Engineer: What is the target, and where is its site?

Analyst: It is a bacterial DUF2452 domain-containing protein. The site spans strand residues such as Val63 and Ser64, loop residues including Phe43, Leu65, Ile66 and Pro76, and helical Glu70 and Trp71. All structures and binding outcomes here are predicted, not measured.

Engineer: The target sequence is: MEEQTNMQLDQIKQQIELLARQAQEIRKRRELSMMIYEAKLSFQPVIGQTYHLYQKRDDSYMVSLISPKEWGGSGPFKQYISSVKLLADHTWVEIGE

The starting antibody Fv is: VH: EVQLQQSGAELVKPGASVKLSCKASGYSFEDAVMHWVKQRPGRGLEWIGRIIPVDGNTKYNLKFKSKATLTVDKPSSTAYMQLSSLTSEDSAVYYCARLDPDNILSFKYWGQGTTLTVSS VL: QAVVTQESALTTSPGETVTLTCRSSTGAITNRQYANWVQEKPRHLFTGLIGGTINRVPGVPARFSGSLIGNKAALTITGAQTEDEAIYFCALYYNGRFVFGGGTKLTVL

Predicted complex (target, then binder):
């Protein structure tokens, strides 16, 4: 009786932790999408293409095809923010460099 | 309007050095990357290298690594290319071109070119 | 180092569709080479047309398009006009460096 109840509580705890991680991922994707929107893209990005999000020295955002590794330094930017990919549902996901 | 104004034609002797300039206007000089390109008749274009004005970081075509030195002067929004130990093979038209680091990654804007003649 | 090869010359007529190609000695061209297309008109007038393989520079006429065809990068002019007579260069990106092709002279008769 008490052992079964503890196992059920552990399963609920694991589900709560999973949902919390999923909520964090959704918030991160929303924040990235807002930064990309503010970047004033010169044309429409390609679904499935990897881009790199930067902050310029005037604190505005820019999206570039060139990765931080390929610049060999800071590039023309103040800060590298993240590498991102446009998904088919027109949302942005963070990807590993 | 974005403009890249290059220095005038040069006539120099073999063995000398020359410093070519490219003055940028109409944009923030630190927001883009400056590239240099060589054109000889019948030989198409050769990429020489590029410089990032923000920090002076350079990359060179290996063919030009000991020939060309790229620098910038941020206050004047001017890029420079020095060519050393000149030979007749260095006679060409040299261009500066702005690379936009955005999602297009394009060479939209070019200078008018500087003709270099190396003759004995 | 990569060698980039283009047709030396092509001839077309006004209203026709013409495709210029760009090939790399290192293998198939992918979106990672960020193919650029640049137009040279008389008196060293250079203008960028395409960057990032497919991306038309703002202000460039819609008849110009970039693509990948097989192992090559391509510039297609749909409905060529007499003012399109020019030399067209492609440039390919390799780890922070660009390599230009020899250029294609397009004649429009």
């Amino acid at each position: 009786m008490e052992e079964q109840t503890n196992m059920q509580l552990d399963q609920i705890k694991q589900q709560i932790e999973l949902l919390a991680r999923q909520a964090q991922e959704i918030r991160k994707r929303r924040e990235l999408s807002m930064m990309i929107y503010e970047a004033k893209l010169s044309f429409q990005p390609v679904i499935g293409q990897t881009y790199h999000l930067y902050q310029k020295r005037d604190d505005s955002y820019m999206v570039s095809l060139i990765s931080p590794k390929e610049w060999g330094g800071s590039g023309p930017f103040k800060q590298y923010i993240s590498s991102v990919k446009l998904l088919a549902d027109h949302t942005w996901v963070e990807i590993g460099e | 309007e974005v403009q890249l104004q290059q220095s005038g034609a040069e006539l120099v002797k073999p063995g000398a050095s020359v410093k070519l300039s490219c003055k940028a206007s109409g944009y923030s000089f630190e927001d883009a990357v400056m590239h240099w390109v060589k054109q000889r008749p019948g030989r198409g274009l050769e990429w020489i290298g590029r410089i990032i004005p923000v920090d002076g970081n350079t990359k060179y075509n290996l063919k030009f690594k000991s020939k060309a030195t790229l620098t910038v002067d941020k206050p004047s929004s001017t890029a420079y290319m020095q060519l050393s130990s000149l030979t007749s093979e260095d006679s060409a038209v040299y261009y500066c071109a702005r690379l936009d680091p955005d999602n297009i990654l394009s060479f939209k804007y070019w200078g008018q070119g500087t003709t270099l003649t190396v003759s004995s | 180092q990569a060698v980039v090869t283009q047709e030396s010359a092509l001839t077309t007529s006004p209203g026709e569709t013409v495709t210029l190609t760009c090939r790399s000695s290192t293998g198939a061209i992918t979106n990672r080479q960020y193919a650029n297309w640049v137009q040279e008109k008389p008196r060293h007038l250079f203008t960028g047309l395409i960057g990032g393989t497919i991306n038309r520079v703002p202000g460039v006429p819609a008849r110009f398009s970039g693509s990948l065809i097989g192992n090559k990068a391509a510039l297609t002019i749909t409905g060529a006009q007499t003012e399109d007579e020019a030399i067209y260069f492609c440039a390919l990106y390799y780890n922070g460096r660009f390599v230009f092709g020899g250029g294609t002279k397009l004649t429009v008769l």

Numbering is sequential along each chain. Binder residues are marked VH or VL; the rest are the target's. The template is the best design so far.

The first candidate is VH A32L + VL N31K + VL G52E + VL Y93F. VL Tyr93 packs against Ile66 and Glu70 and hydrogen-bonds to Glu70; the others graze Pro76, Gln49 and Leu65. Is this a gain in affinity?

Analyst: No, predicted affinity falls sharply, and no reliable pose emerges. Three side chains grow, so crowding is possible.

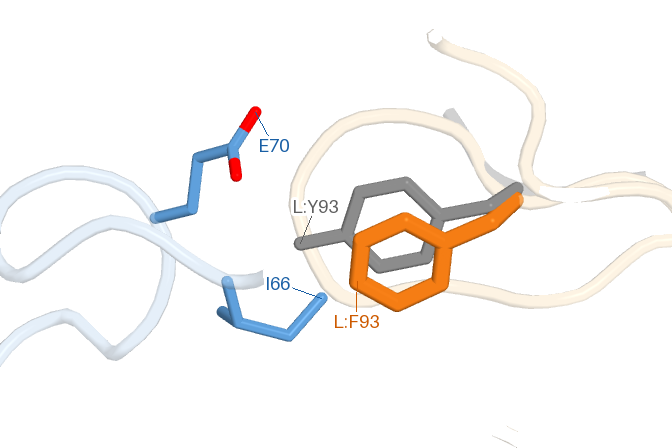
VL Y93F near target Ile66 and Glu70, overlaid on the template's pose, with the old side chain gray, the new orange and target residues blue. Dashes in these pictures mark polar contacts in a single prediction; the text counts only contacts that most of the models share.

Engineer: In VH E30Y + VH V54W + VH L105D + VL Y93L, VH Glu30 skims Arg57 and Pro76, VH Val54 rests on both, and VH Leu105 on Leu65 and Ile66. Is it predicted to bind more strongly?

Analyst: No, it appears comparable. VH Asp105 hydrogen-bonds to Ser64 and the Leu65 backbone, while VL Leu93 keeps the packing without the hydrogen bond. VH Trp54 loses Pro76, and VH Pro101 its bond to Ser64. Gains and losses may cancel.

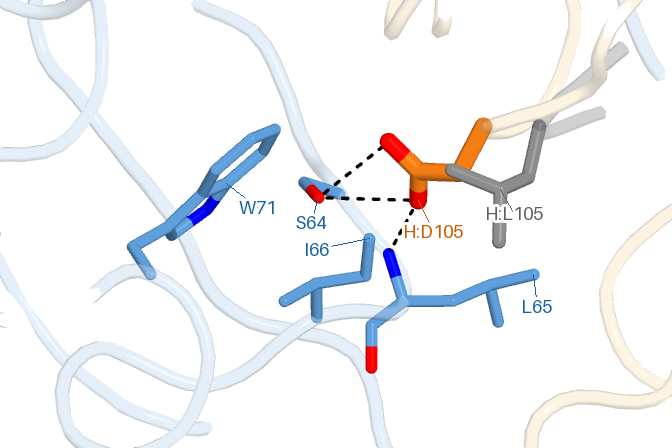
VH L105D with target Ser64, Leu65, Ile66 and Trp71.

Engineer: VH V54P + VH D102L + VH I104L + VL Y93H also changes VH Asp102, hydrogen-bonded to Ser42, and VH Ile104, lying against Ser42 and Phe43. Does it gain or lose affinity?

Analyst: It loses predicted affinity, with no dependable pose. Leucine cannot replace aspartate's side-chain bond, and proline may distort CDR-H2, but neither effect is isolated.

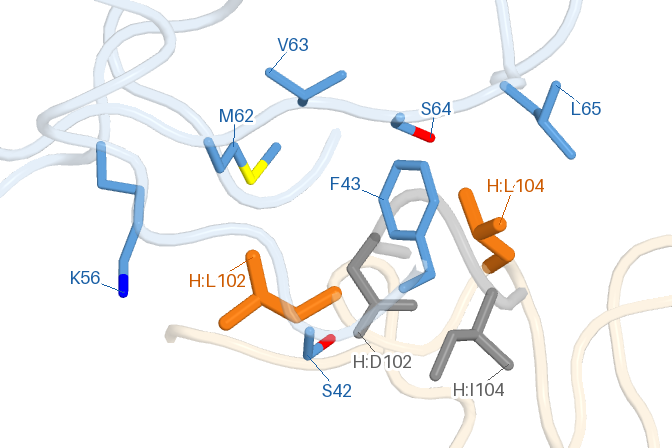
VH D102L + VH I104L near target Ser42, Phe43 and Met62 through Leu65.

Engineer: Take VH L105I + VL G52Q + VL Y93I + VL N95E. The old residues line Leu65, Ile66 and Glu70, VL Gly52 and VL Asn95 only lightly. Is association less stable?

Analyst: Yes, it is modelled as less stable, and the pose is uncertain. VL Glu95 might repel Glu70, or glutamine crowd Leu65.

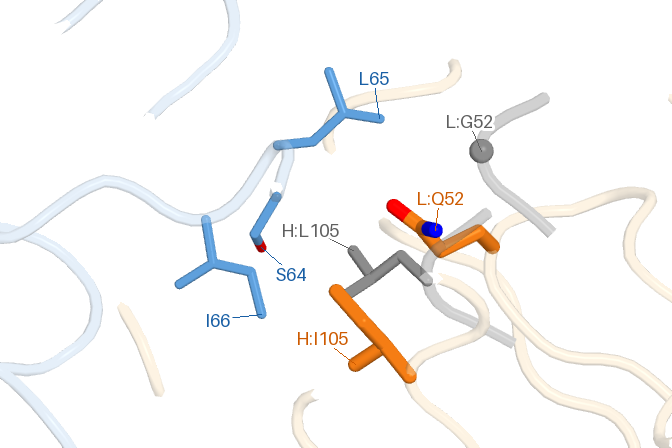
VH L105I + VL G52Q beside target Ser64, Leu65 and Ile66.

Engineer: VL Y34L + VL Y93S replaces two tyrosines. VL Tyr34 covers Leu65 and Ile66 and hydrogen-bonds to the Leu65 backbone. Could this boost binding?

Analyst: No, predicted binding stays level. VL Leu34 retains the packing, VL Ser93 has no lasting contact, and VH Asp31 gains a salt bridge to Arg57. Neither tyrosine seems indispensable.

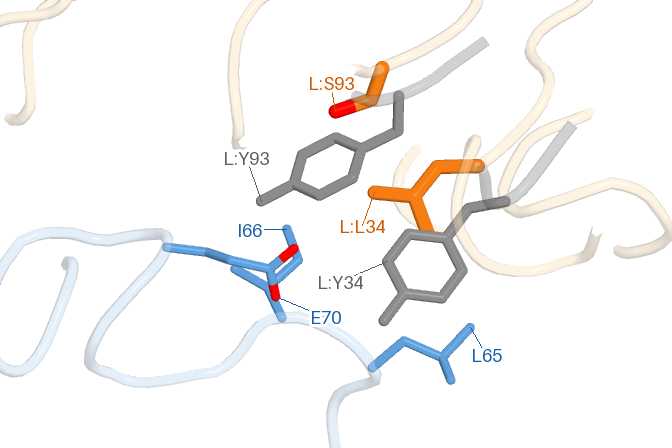
VL Y34L + VL Y93S with target Leu65, Ile66 and Glu70.

Engineer: In VH I52V + VL Y93F, VH Ile52 starts against Trp71, Gly75 and Pro76. Does affinity improve?

Analyst: No, computed affinity drops, without a trustworthy pose. Valine may be too short for that nonpolar patch, though the tyrosine hydroxyl goes too.

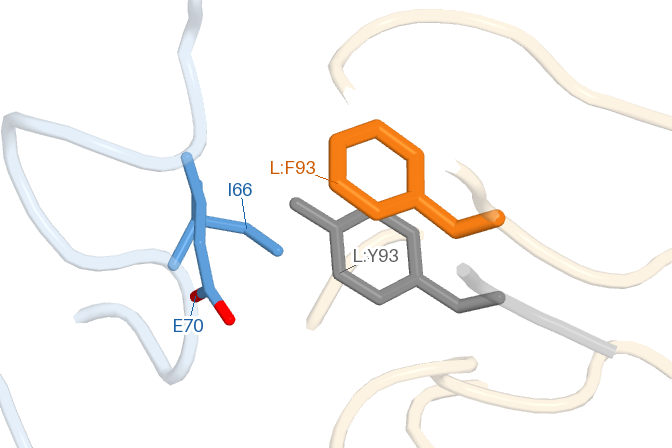
VL Y93F beside target Ile66 and Glu70.

Engineer: VH D55L + VL R32N replaces an aspartate brushing Ser74 and an arginine salt-bridged to Glu70. Is stronger binding expected?

Analyst: No, it appears weaker, and the pose is unresolved. Losing the charge pair is one plausible cause.

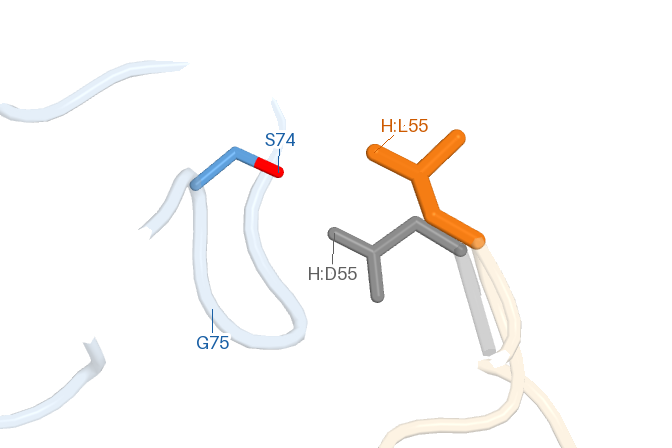
VH D55L near target Ser74 and Gly75, overlaid on the template's pose.

Engineer: VH N57S + VH D102R alters a slight Trp71 contact and the hydrogen bond to Ser42. Is affinity gained or lost?

Analyst: It is predicted to be lost, with no convincing pose. Long, positive arginine may fit poorly where short, negative aspartate sits.

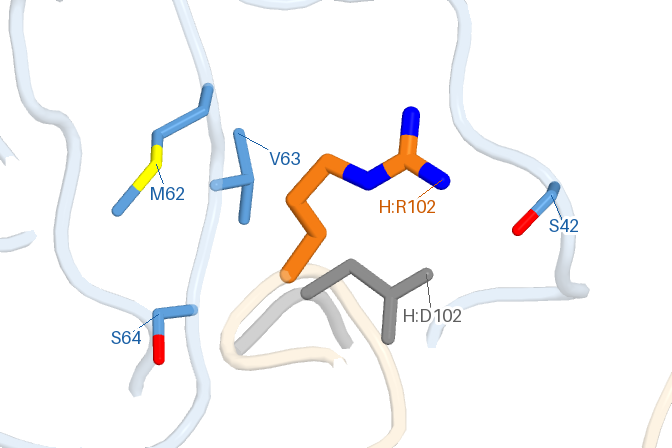
VH D102R with target Ser42, Met62, Val63 and Ser64.

Engineer: VH D31S + VH I52D changes the salt bridge to Lys56 and the isoleucine on Trp71 and Pro76. Does it destabilize the association?

Analyst: Yes, severely in the prediction, and no pose is credible. A charge pair disappears and a carboxylate faces a nonpolar patch; both could be costly.

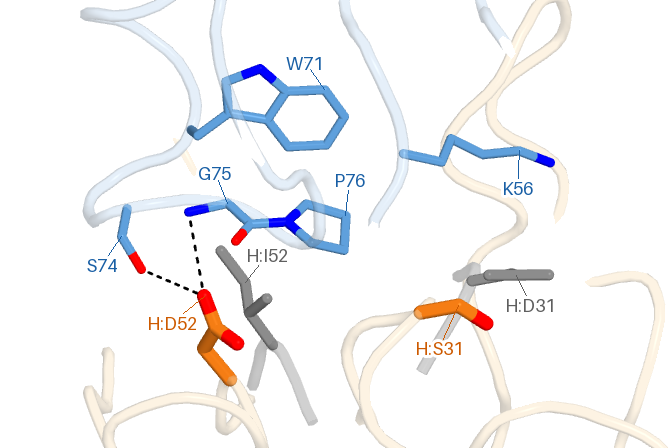
VH D31S + VH I52D near target Lys56, Trp71 and Pro76.

Engineer: VH N103G + VL Y34A shrinks the tyrosine on Leu65 and Ile66, and an asparagine that touches Phe43 and Tyr51 and bonds to the Phe43 and Val63 backbones. Could it boost binding?

Analyst: Yes, predicted binding improves, and this becomes the template. VH Gly103 keeps the backbone bond to Val63, VL Ala34 just reaches Leu65, and VL Asn55 gains a bond to the Gln44 backbone. Less bulk may let the loops settle against the strand.

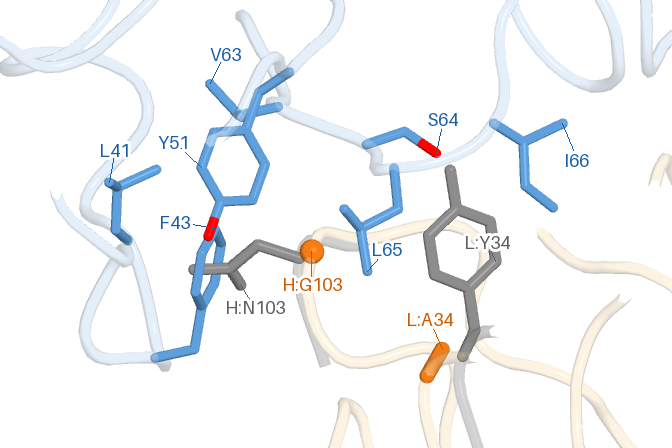
VH N103G + VL Y34A with target Phe43, Tyr51 and Val63 through Ile66.

Engineer: VL N55S + VL Y93F changes that asparagine, which also leans on Phe43, and the tyrosine bonded to Glu70. Is this an affinity gain?

Analyst: Yes, modelled affinity rises, and both mutations carry forward. VL Ser55 only brushes Gln44, VL Phe93 still packs against Ile66 and Glu70, and VL Ile54 gains packing with Val46. With two hydrogen bonds gone, the contacts don't readily explain it.

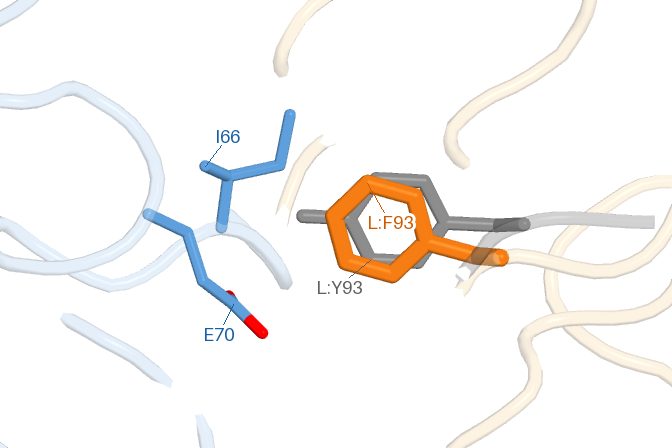
VL Y93F against target Ile66 and Glu70.

Engineer: Next is VH V33I + VH L99V + VL F93Y + VL G96N. VH Val33 sits on Trp71 and VL Phe93 on Ile66 and Glu70; VH Leu99 grazes Ile66, and VL Gly96 Glu70. Is it predicted to bind more strongly?

Analyst: Yes, it appears stronger and becomes the template. VH Ile33 reaches Pro76 as well as Trp71, VL Tyr93 regains its bond, and VL Asn96 bonds to the Glu70 backbone. VH Val99 has no persistent contact. Added packing and polar pairing may share the credit.

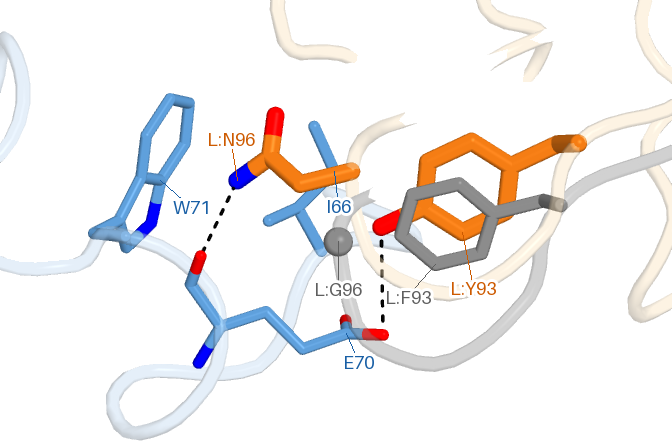
VL F93Y + VL G96N with target Ile66, Glu70 and Trp71.

Engineer: In VH I52F + VH G103K + VL Y93F + VL N95S, the old residues meet Trp71 and Pro76, the Val63 backbone, Ile66 and Glu70, and marginally Glu70, respectively. Does it gain or lose?

Analyst: It loses a great deal of predicted affinity. VH Phe52 adds Gly75, but VH Lys103 loses the Val63 bond, VL Phe93 leaves Glu70, and VH Asp102 loses a backbone bond to Leu65. Added bulk may displace CDR-H3.

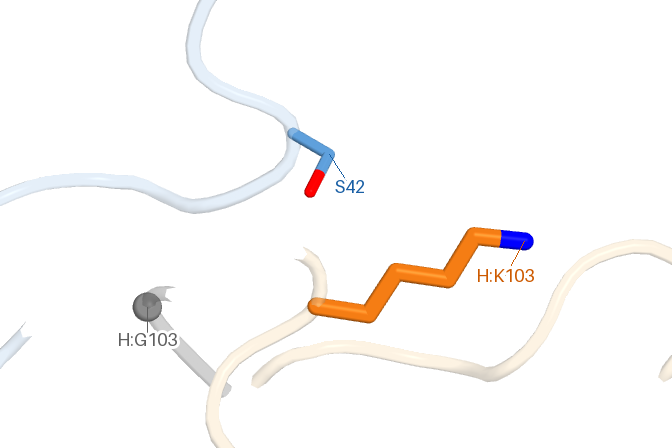
VH G103K near target Ser42, with the template overlaid on the new pose.

Engineer: VH I52F + VH P101I pairs that phenylalanine with replacing a proline that nestles against Trp71, Pro76 and Phe77 and bonds to Ser64 through its backbone. Is association less stable?

Analyst: Yes, the computed stability is much lower. VH Ile101 packs only against Met62 and Pro76, and VH Asp102 and VH Leu105 again lose Leu65. Proline probably shapes the loop, but VH I52F, shared with the previous candidate, could also be responsible.

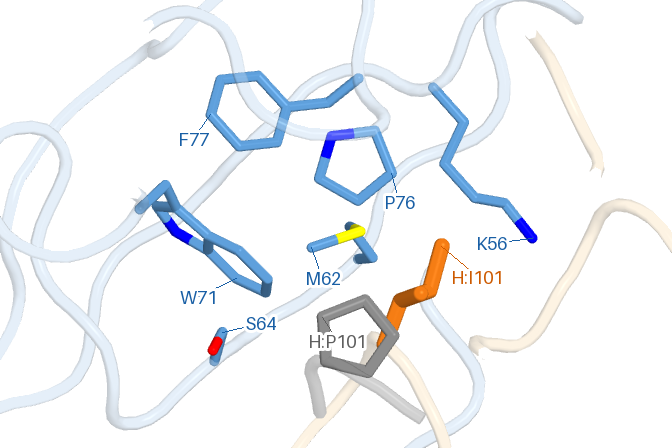
VH P101I among target Met62, Ser64, Trp71, Pro76 and Phe77.

Engineer: VL I54T + VL Y93F changes a now faint Val46 contact and the tyrosine on Ile66 and Glu70. Could it boost binding?

Analyst: No, binding is expected to stay level. VL Thr54 makes no sustained contact, VL Phe93 keeps its packing, and VL Asn96 picks up Ile66. The hydroxyl seems optional.

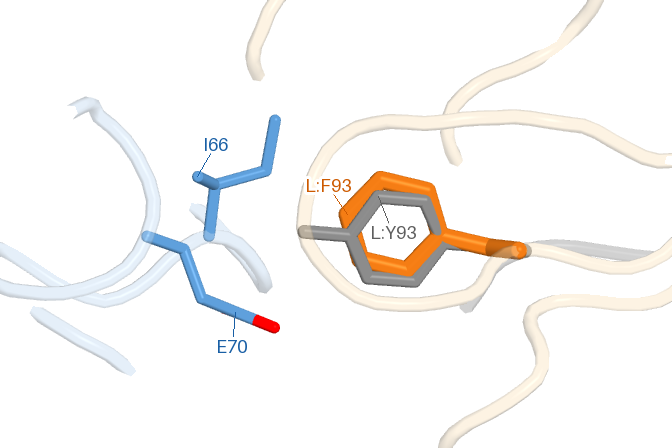
VL Y93F with target Ile66 and Glu70.

Engineer: Which design is best overall?

Analyst: The template carrying VH V33I + VH L99V + VH N103G + VL Y34A + VL N55S + VL G96N. Its predicted binding is far better than the start's, with moderate confidence in the interface. Its sequence is: VH: EVQLQQSGAELVKPGASVKLSCKASGYSFEDAIMHWVKQRPGRGLEWIGRIIPVDGNTKYNLKFKSKATLTVDKPSSTAYMQLSSLTSEDSAVYYCARVDPDGILSFKYWGQGTTLTVSS VL: QAVVTQESALTTSPGETVTLTCRSSTGAITNRQAANWVQEKPRHLFTGLIGGTISRVPGVPARFSGSLIGNKAALTITGAQTEDEAIYFCALYYNNRFVFGGGTKLTVL

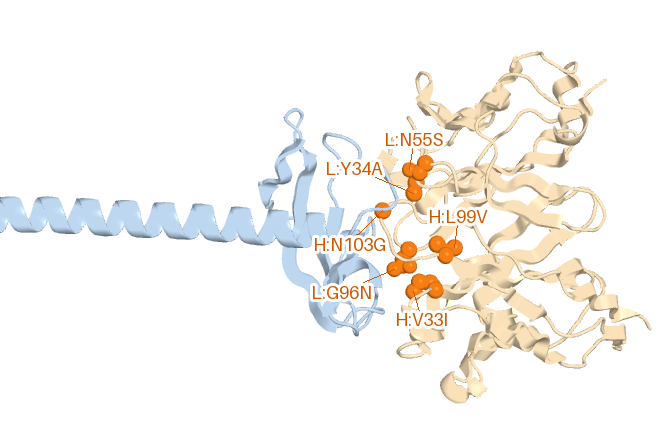
The final complex, target pale blue and binder pale orange, with side chains that differ from the start as orange spheres.

Engineer: What does this target want from a binder?

Analyst: The predictions favor aliphatic side chains around Trp71 and Pro76, with isoleucine at VH 33 and 52. They favor CDR-H3 backbone bonds to Val63, Ser64 and Leu65, with VH Pro101, Asp102 and a small residue at VH 103, flanked by VH Ile104 on Phe43 and VH Leu105 on Leu65 and Ile66. VL 34 can be small. Near Glu70, they favor VL Asn96 and tyrosine or phenylalanine at VL 93.

They disfavor candidates that replace VH Ile52, Pro101 or Asp102, or put lysine at VH 103. Every mutation comes with others, so these single-position preferences remain inferences.